# Shaping a minibinder against organomercurial lyase

Our target was organomercurial lyase from Pseudomonadota, possibly a single domain of it: MDKTIYSKKIAESLSSGNHPEEFATLFVTLLRQLVLGRPVSLVALDAALGWPAQKVATVLEQAPGTEYDEQGNILGLALTLRETPHVFEVEGRRLYTWCALDTLMFPVLIGKTARVASRCA

Our starting point was a minibinder of 68 residues: MNVENLSPKDLEMLKVAKEAIERGESPRDIARLLAEYGFPPHTGISLFILEESGLIDAFREKLKEFLQ

This is the structural model for those sequences.
């Protein structure tokens, strides 16, 4: 999905979403699991959040740009295992972000030190 | 983190975000502003979370230090 189109959908979701706190809680939890350097299963997220089965999948319908692997595990949502020009290296693991601002926000959001770099695209 | 590796457009995005945060603009308004500049506005969810978690001031200081 074009990241510009995805970015507009997030802005619209913040304007009209019914459960922004649930999406926020999901997002931080997802970031914390992605920094482990592996795709994140929807089942593991439901369990980590104490949510009923399938609730993560339902909430993520508000974020159609979420990146998945062939097994349906999450590769990324702003923080990603998929290579981009924006490197986010944390705890010896190389990840990436969708934009440069993410690389500065995410260490604060997850309480971790990261090495960051961005390349001109 | 090395400022010298940022493209001019990425650096402009950071400065626009910094000024908007310093003005006290809401995450929604910051996301809209970034979209108007042609930047990806998905950062609005992250800014909302920073604000709800009481971390926006810490982020503002980090961004200010990085851009000095």

The site was largely helical and hydrophobic. In the starting model, the binder's first, third and fourth helices gathered around target A100, L101, L104, M105, V108 and L109. The third helix also reached a second patch, around target F23, A24 and F27, and met an acidic side chain, target D102.

Every structure and every effect on binding described here came from computation, and none was measured. Each variant was compared with the parent sequence, meaning the best design up to that point, and all substitutions were in the binder.

## 1. S26→T

We began in a binder loop, where S26 had no lasting contact with the target. With threonine there, computed binding was essentially unchanged, and the parent stayed. The extra methyl group found no partner either, which probably explains the indifference.

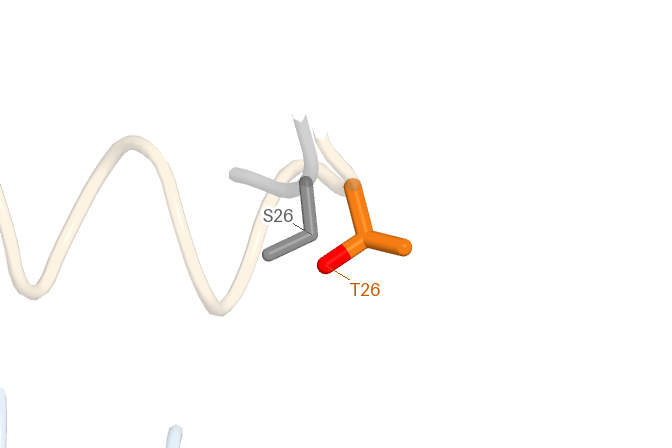
S26→T is shown with the old side chain gray and the new one orange; target residues, blue in these close-ups, are too distant to appear here. In every panel, a dashed line is a polar contact in that particular model; some don't hold up in repeat predictions, and the text doesn't count them.

## 2. M1→F and L47→N

The binder's terminal M1 rested on target L104 and V116, while L47, in the third helix, lay against target M105. Changing them to phenylalanine and asparagine was strongly disfavored by the calculation, and both were dropped. No reliable pose emerged. A polar amide may have suited the surface of target M105 poorly, but its effect could not be separated from that of the new ring.

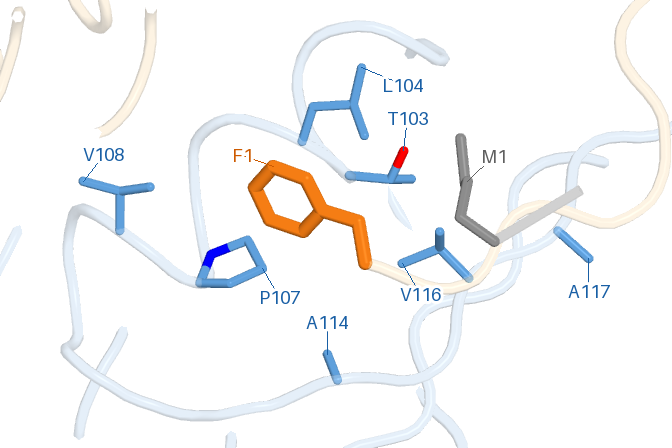
M1→F, with the variant laid onto the parent's pose, appears beside target L104, P107 and V116.

## 3. D10→A

In the first helix, D10 touched target A100. When it was trimmed to alanine, predicted affinity was lower, so aspartate stayed. The variant could not be placed with confidence, leaving us only the inference that the carboxylate helped either the local fit or the binder's own helix.

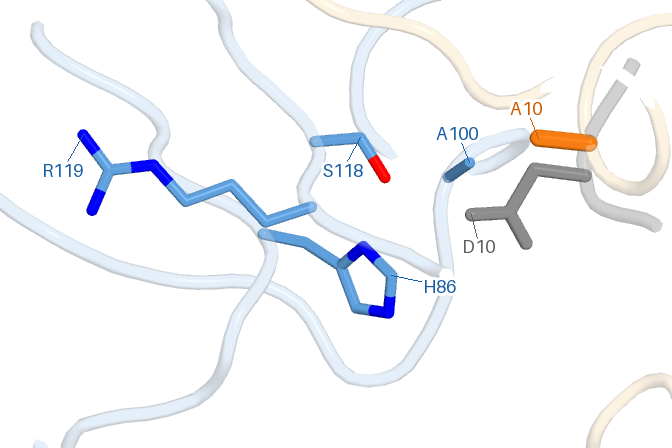
D10→A is shown with target H86, A100, S118 and R119.

## 4. H42→R

H42, in the third helix, contacted target Y6, I10, W98 and C99 and formed a hydrogen bond to target D102. Computed binding went down with arginine, and the parent was kept. R42 held on to only target Y6 and W98. Binder S46 picked up a hydrogen bond to target D102, while binder R28 lost its bond to the target backbone. A positive charge near an aspartate sounds attractive, but the compact histidine ring apparently offered better geometry.

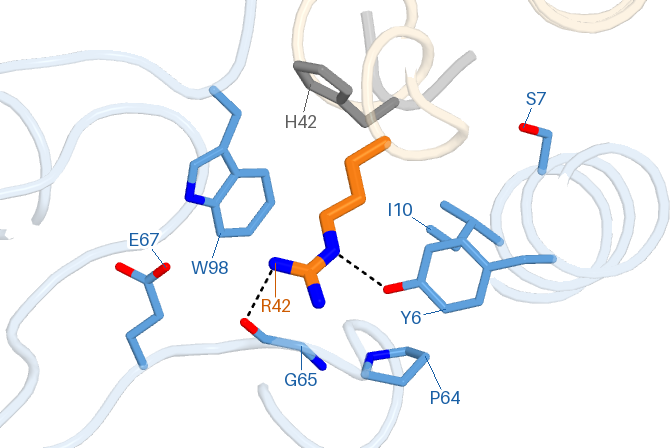
H42→R is shown among target Y6, I10, E67 and W98.

## 5. L34→S

L34, in the second helix, only grazed target L101. Exchanging it for a small, polar serine left predicted affinity about level, and the substitution was not adopted. S34 just brushed target S7, and a few contacts shifted elsewhere. The leucine presumably contributed little to the interface.

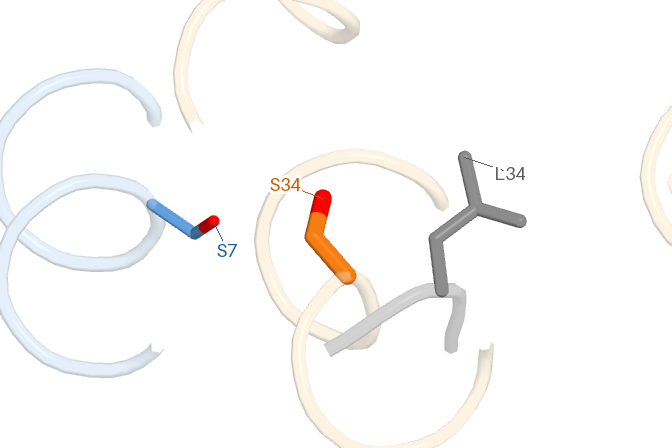
L34→S, with the old binder laid onto the new pose, appears near target S7.

## 6. P41→S and G44→Q

P41 sat in the loop before the third helix, against target S7 and A11, and G44, inside that helix, scarcely reached target L14. The calculation disfavored serine and glutamine at these positions, so neither was retained. There was no trustworthy pose to inspect. Losing proline may have loosened the loop, or glutamine may have crowded a space that suited glycine.

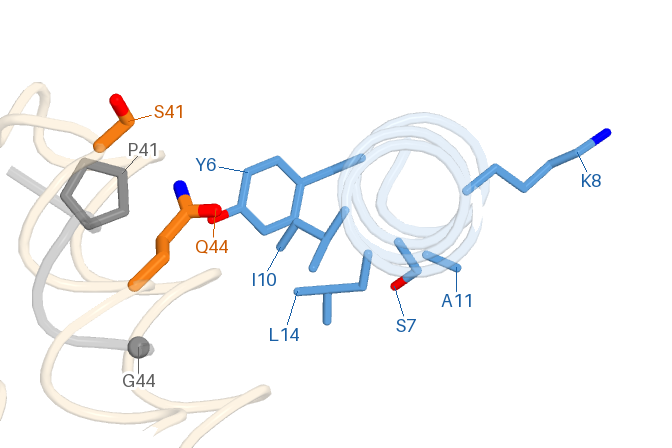
P41→S and G44→Q are shown with target S7, I10, A11 and L14.

## 7. S46→A

S46 lay in the third helix against target M105. Removing its hydroxyl made no appreciable difference to computed binding, and the parent stood. Alanine still touched target M105, although a few neighboring contacts lapsed. This suggested that the hydroxyl was dispensable.

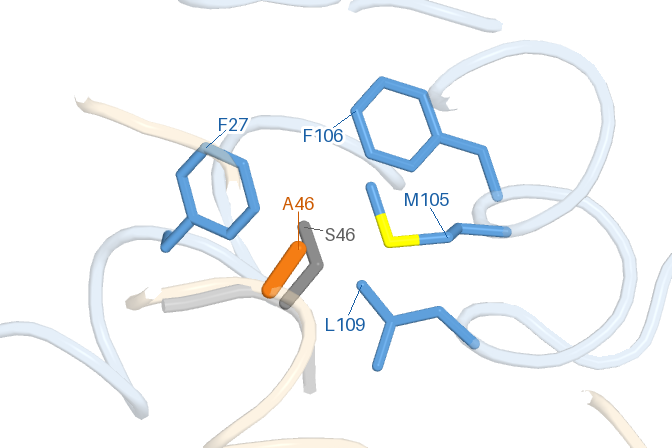
S46→A is shown with target F27, M105, F106 and L109.

## 8. N5→D and F66→V

These substitutions lay at opposite ends of the binder. N5, in the opening loop, skimmed target S118, R119 and C120, and F66, in the fourth helix, leaned on target L104. Computed binding went up, and the pair entered the parent sequence.

D5 now made a backbone-to-backbone hydrogen bond with target C120, and the smaller V66 still reached target L104. Binder R28 lost its hydrogen bond to the backbone of target L14. A better-seated loop or reduced bulk could each have helped, and neither substitution was tested alone.

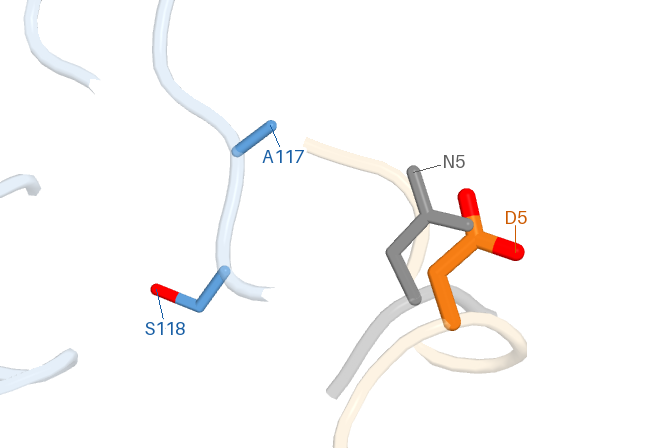
N5→D is shown beside target A117 and S118.

## 9. L50→W

L50, in the third helix, nestled among target M105, V108 and L109. With tryptophan, predicted affinity was far lower, and leucine remained. The modelling gave no dependable pose. Most likely the broad indole ring could not fit where leucine had, however hydrophobic the surroundings.

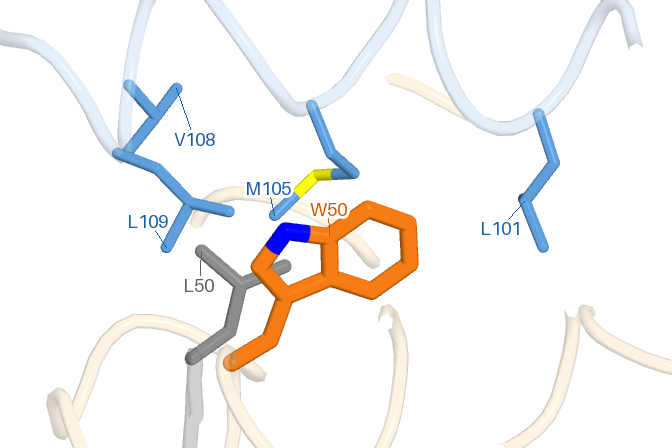
L50→W is shown among target L101, M105, V108 and L109.

## 10. F59→L

From the fourth helix, F59 touched target L101, L104 and M105. Leucine was strongly favored by the calculation, and this variant became the parent.

L59 kept target L104 and M105 but gave up L101. Elsewhere, binder L14 gained target A100, and binder A58 and K62 settled against target V108. A reasonable reading is that a smaller, still hydrophobic side chain let the surrounding helices sit more snugly.

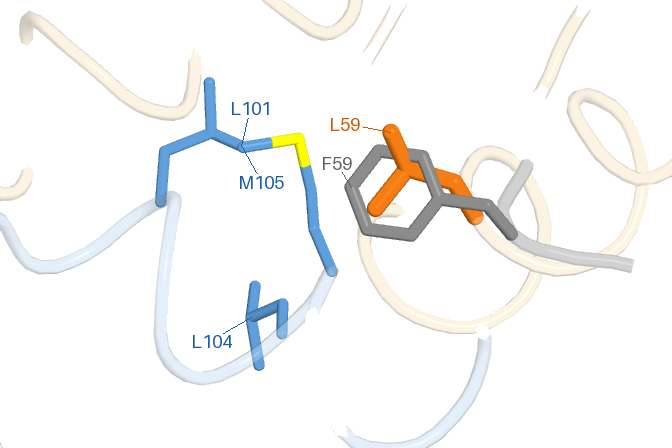
F59→L is shown against target L101, L104 and M105.

## 11. L14→F

Binder L14, in the first helix, now contacted target A100, L101 and L104. Computed binding fell steeply with phenylalanine, which was discarded. The ring touched the same residues, but binder A17 lost target L101. The added bulk may have propped the helix away from the surface.

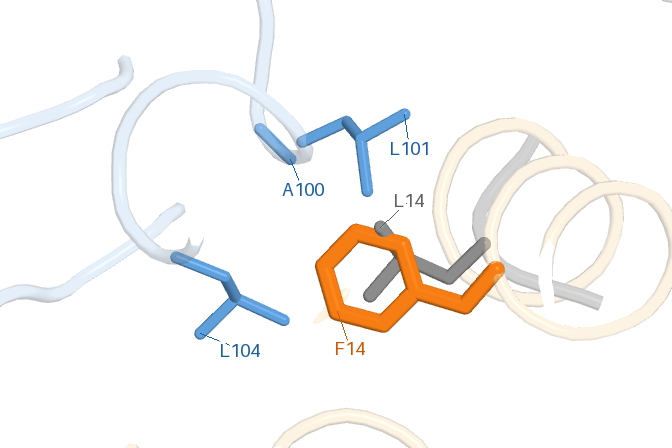
L14→F is shown against target A100, L101 and L104.

## 12. R32→I and L34→A

In the second helix, R32 had no consistent target partner, and L34 lay at the fringe of target L101. Isoleucine and alanine together gave much lower predicted affinity, and the parent was unchanged.

I32 reached target A11, while A34 made no stable contact. Binder I45 gained target I10, but H42 lost target C99 and T43 lost target L101 and M105, suggesting that the third helix had shifted. Serine had been tolerated at position 34, so simply losing leucine seemed an incomplete explanation.

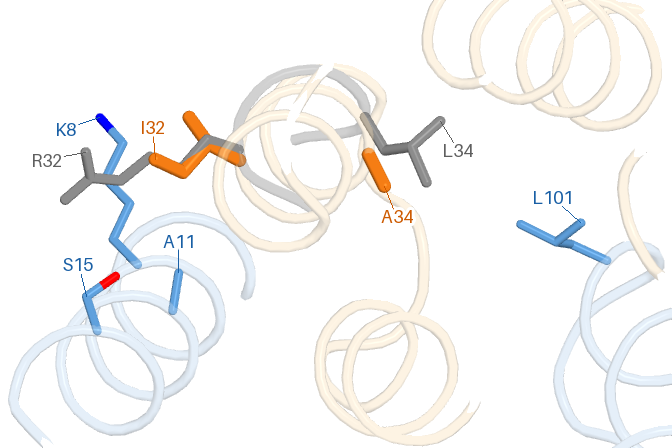
R32→I and L34→A are shown with target K8, A11, S15 and L101.

## 13. I45→L

I45, in the third helix, covered target F23, A24 and F27. Its isomer leucine was disfavored by the calculation and set aside. L45 touched the same residues, so the contacts did not explain the result. Perhaps isoleucine's branching matched this aromatic patch more closely.

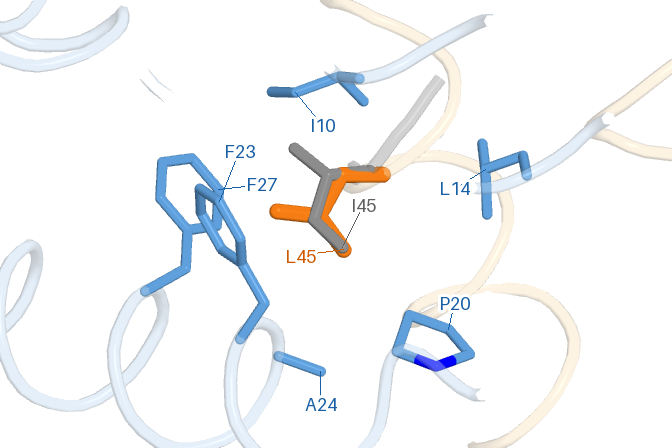
I45→L is shown with target P20, F23, A24 and F27.

## 14. M1→T and M13→Y

Binder M1 lay across target L104, V116 and A117, and M13, in the first helix, met target C99 and L101. When they became threonine and tyrosine, computed binding dropped sharply, so both methionines stayed.

T1 made only glancing contacts, including target T103 and P107, and Y13 found no steady partner. Binder V3 moved onto target L104 and V116, but binder L14 and T43 lost contacts. Flexible methionines may have followed this surface better, though the loss could not be assigned to either position.

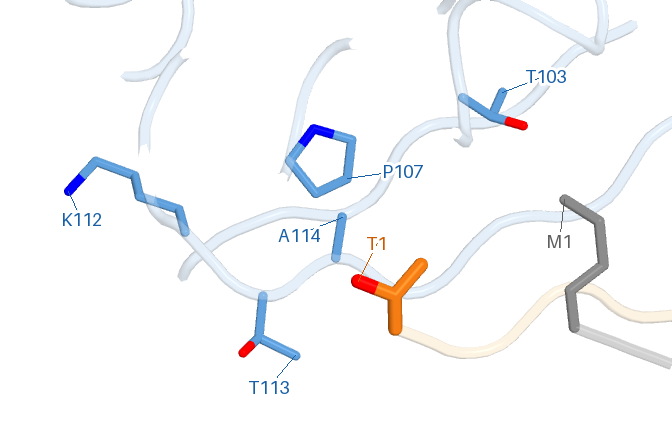
M1→T, with the old binder laid onto the new pose, appears near target T103, P107 and A114.

## 15. L6→Y

In the opening loop, L6 rested on target S118. The calculation strongly disfavored tyrosine, and leucine was kept. Yet Y6 touched target A100, A117 and S118 and formed a hydrogen bond to target T103, with further contacts appearing elsewhere. Meanwhile, binder M13 lost target C99 and L101, and H42 also lost target C99. The new interactions apparently came at the expense of more valuable ones.

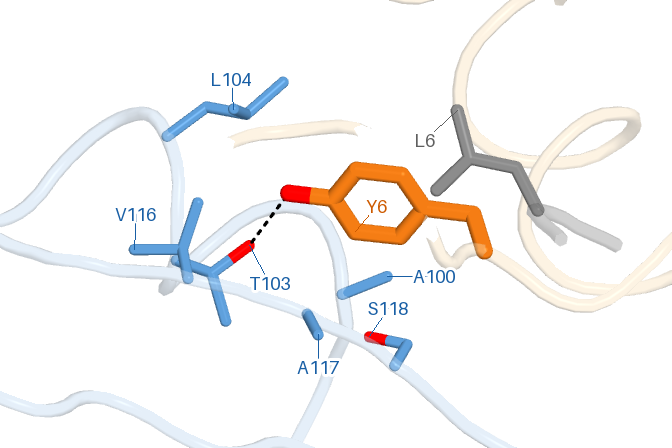
L6→Y is shown with target A100, T103, A117 and S118.

## 16. H42→P and S46→A

In this parent, H42 touched target A78, W98 and C99 and bonded to target D102, while S46 met target M105. Predicted affinity was much lower with proline and alanine, and the pair was rejected.

P42 contacted target L77, A78 and W98 but lacked the hydrogen bond, and A46 still met target M105. Since S46→A alone had been neutral in an earlier parent, proline was the likelier cause: it cannot donate a hydrogen bond, and it constrains the backbone.

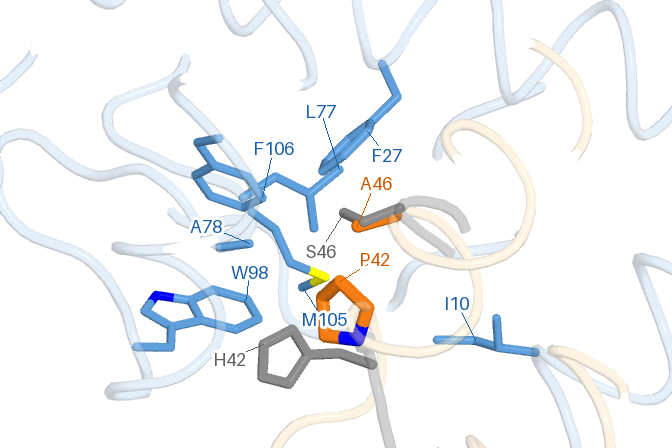
H42→P and S46→A are shown with target L77, A78, W98 and M105.

## 17. P27→A

P27 stood at the start of the second helix, without any persistent target contact. With alanine, predicted affinity was higher, and the substitution was carried forward. A27 made no steady contact either, so the interface offered no explanation. An effect on the binder's own fold was plausible, since alanine sits comfortably in helices.

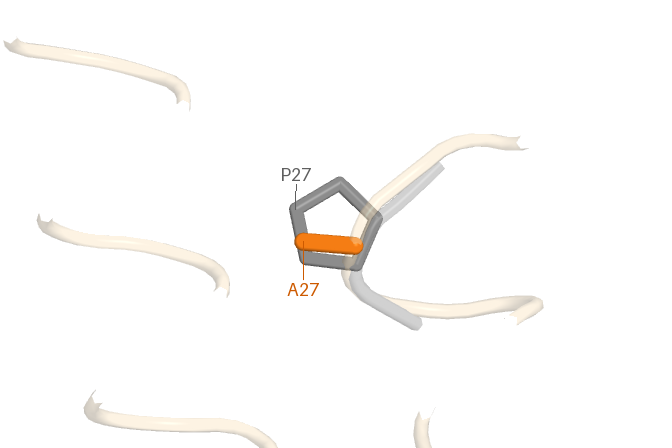
P27→A is shown with the old binder laid onto the new pose and no target residue near enough to draw.

## 18. L59→D

L59, in the fourth helix, lay against target L104 and M105. Aspartate sent computed binding far down, and leucine stayed. No convincing pose was found, but burying a carboxylate against hydrophobic side chains would probably be costly. Reducing size here seemed useful only while the residue remained nonpolar.

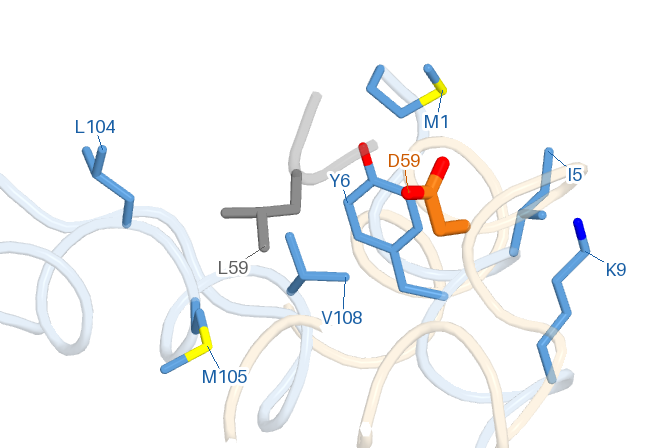
L59→D, with the variant laid onto the parent's pose, appears near target Y6, L104, M105 and V108.

## 19. D10→T

D10, in the first helix, still touched target A100. Threonine was heavily disfavored by the calculation and was not kept. T10 only brushed target A100 and S118, and binder L14 lost target A100 as well. Together with the alanine variant, this suggested that aspartate's shape or charge helped position the first helix.

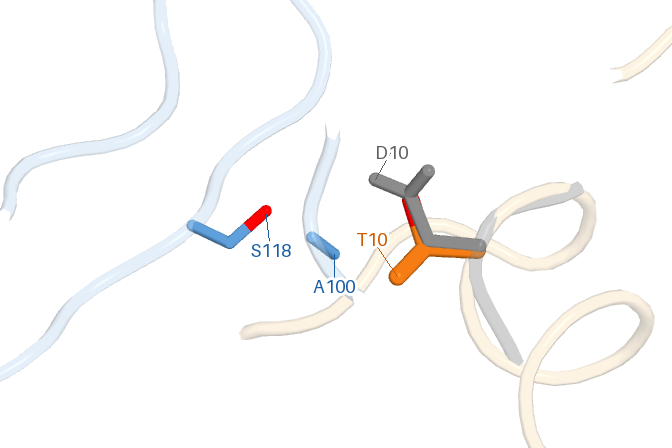
D10→T, with the old binder laid onto the new pose, appears beside target A100 and S118.

## The resulting design and what the target wants

The best design carried N5→D, P27→A, F59→L and F66→V: MNVEDLSPKDLEMLKVAKEAIERGESARDIARLLAEYGFPPHTGISLFILEESGLIDALREKLKEVLQ

Its predicted affinity was far higher than that of the starting design, and its interface was modelled with confidence.

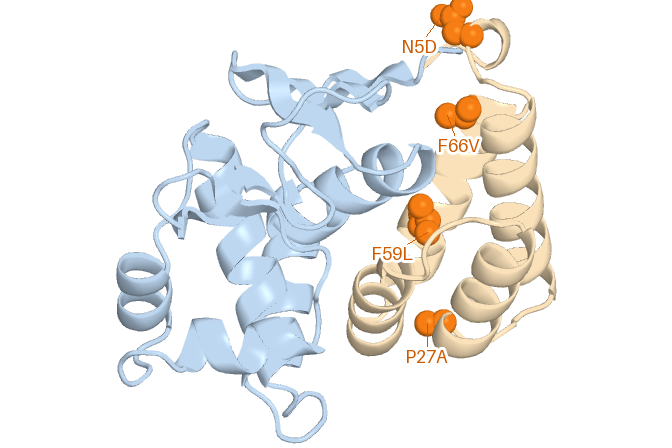
The whole final complex is shown with the target pale blue, the binder pale orange and the side chains that differ from the start as orange spheres.

So what should we take away? The predictions favored medium-sized aliphatic side chains over the target's hydrophobic stretch from A100 to L109, with leucine at binder positions 14, 50 and 59. An aromatic ring did much worse than leucine at each, as did a negative charge at 59. Against target F23, A24 and F27, isoleucine was preferred to leucine at binder position 45.

Around that core, the calculations favored binder H42, with its hydrogen bond to target D102, and binder D10 beside target A100. Away from the interface, they preferred alanine to proline at position 27. Binder D5 and V66 were favored as a pair, and the case for keeping binder M1, M13, R32, P41, G44 and L47 likewise rested on paired substitutions.

The things to avoid, by these predictions, were extra bulk or charge in the hydrophobic core, replacements for H42 that gave up its hydrogen bond, and new contacts at the rim that drew the binder off target C99, L101 and M105.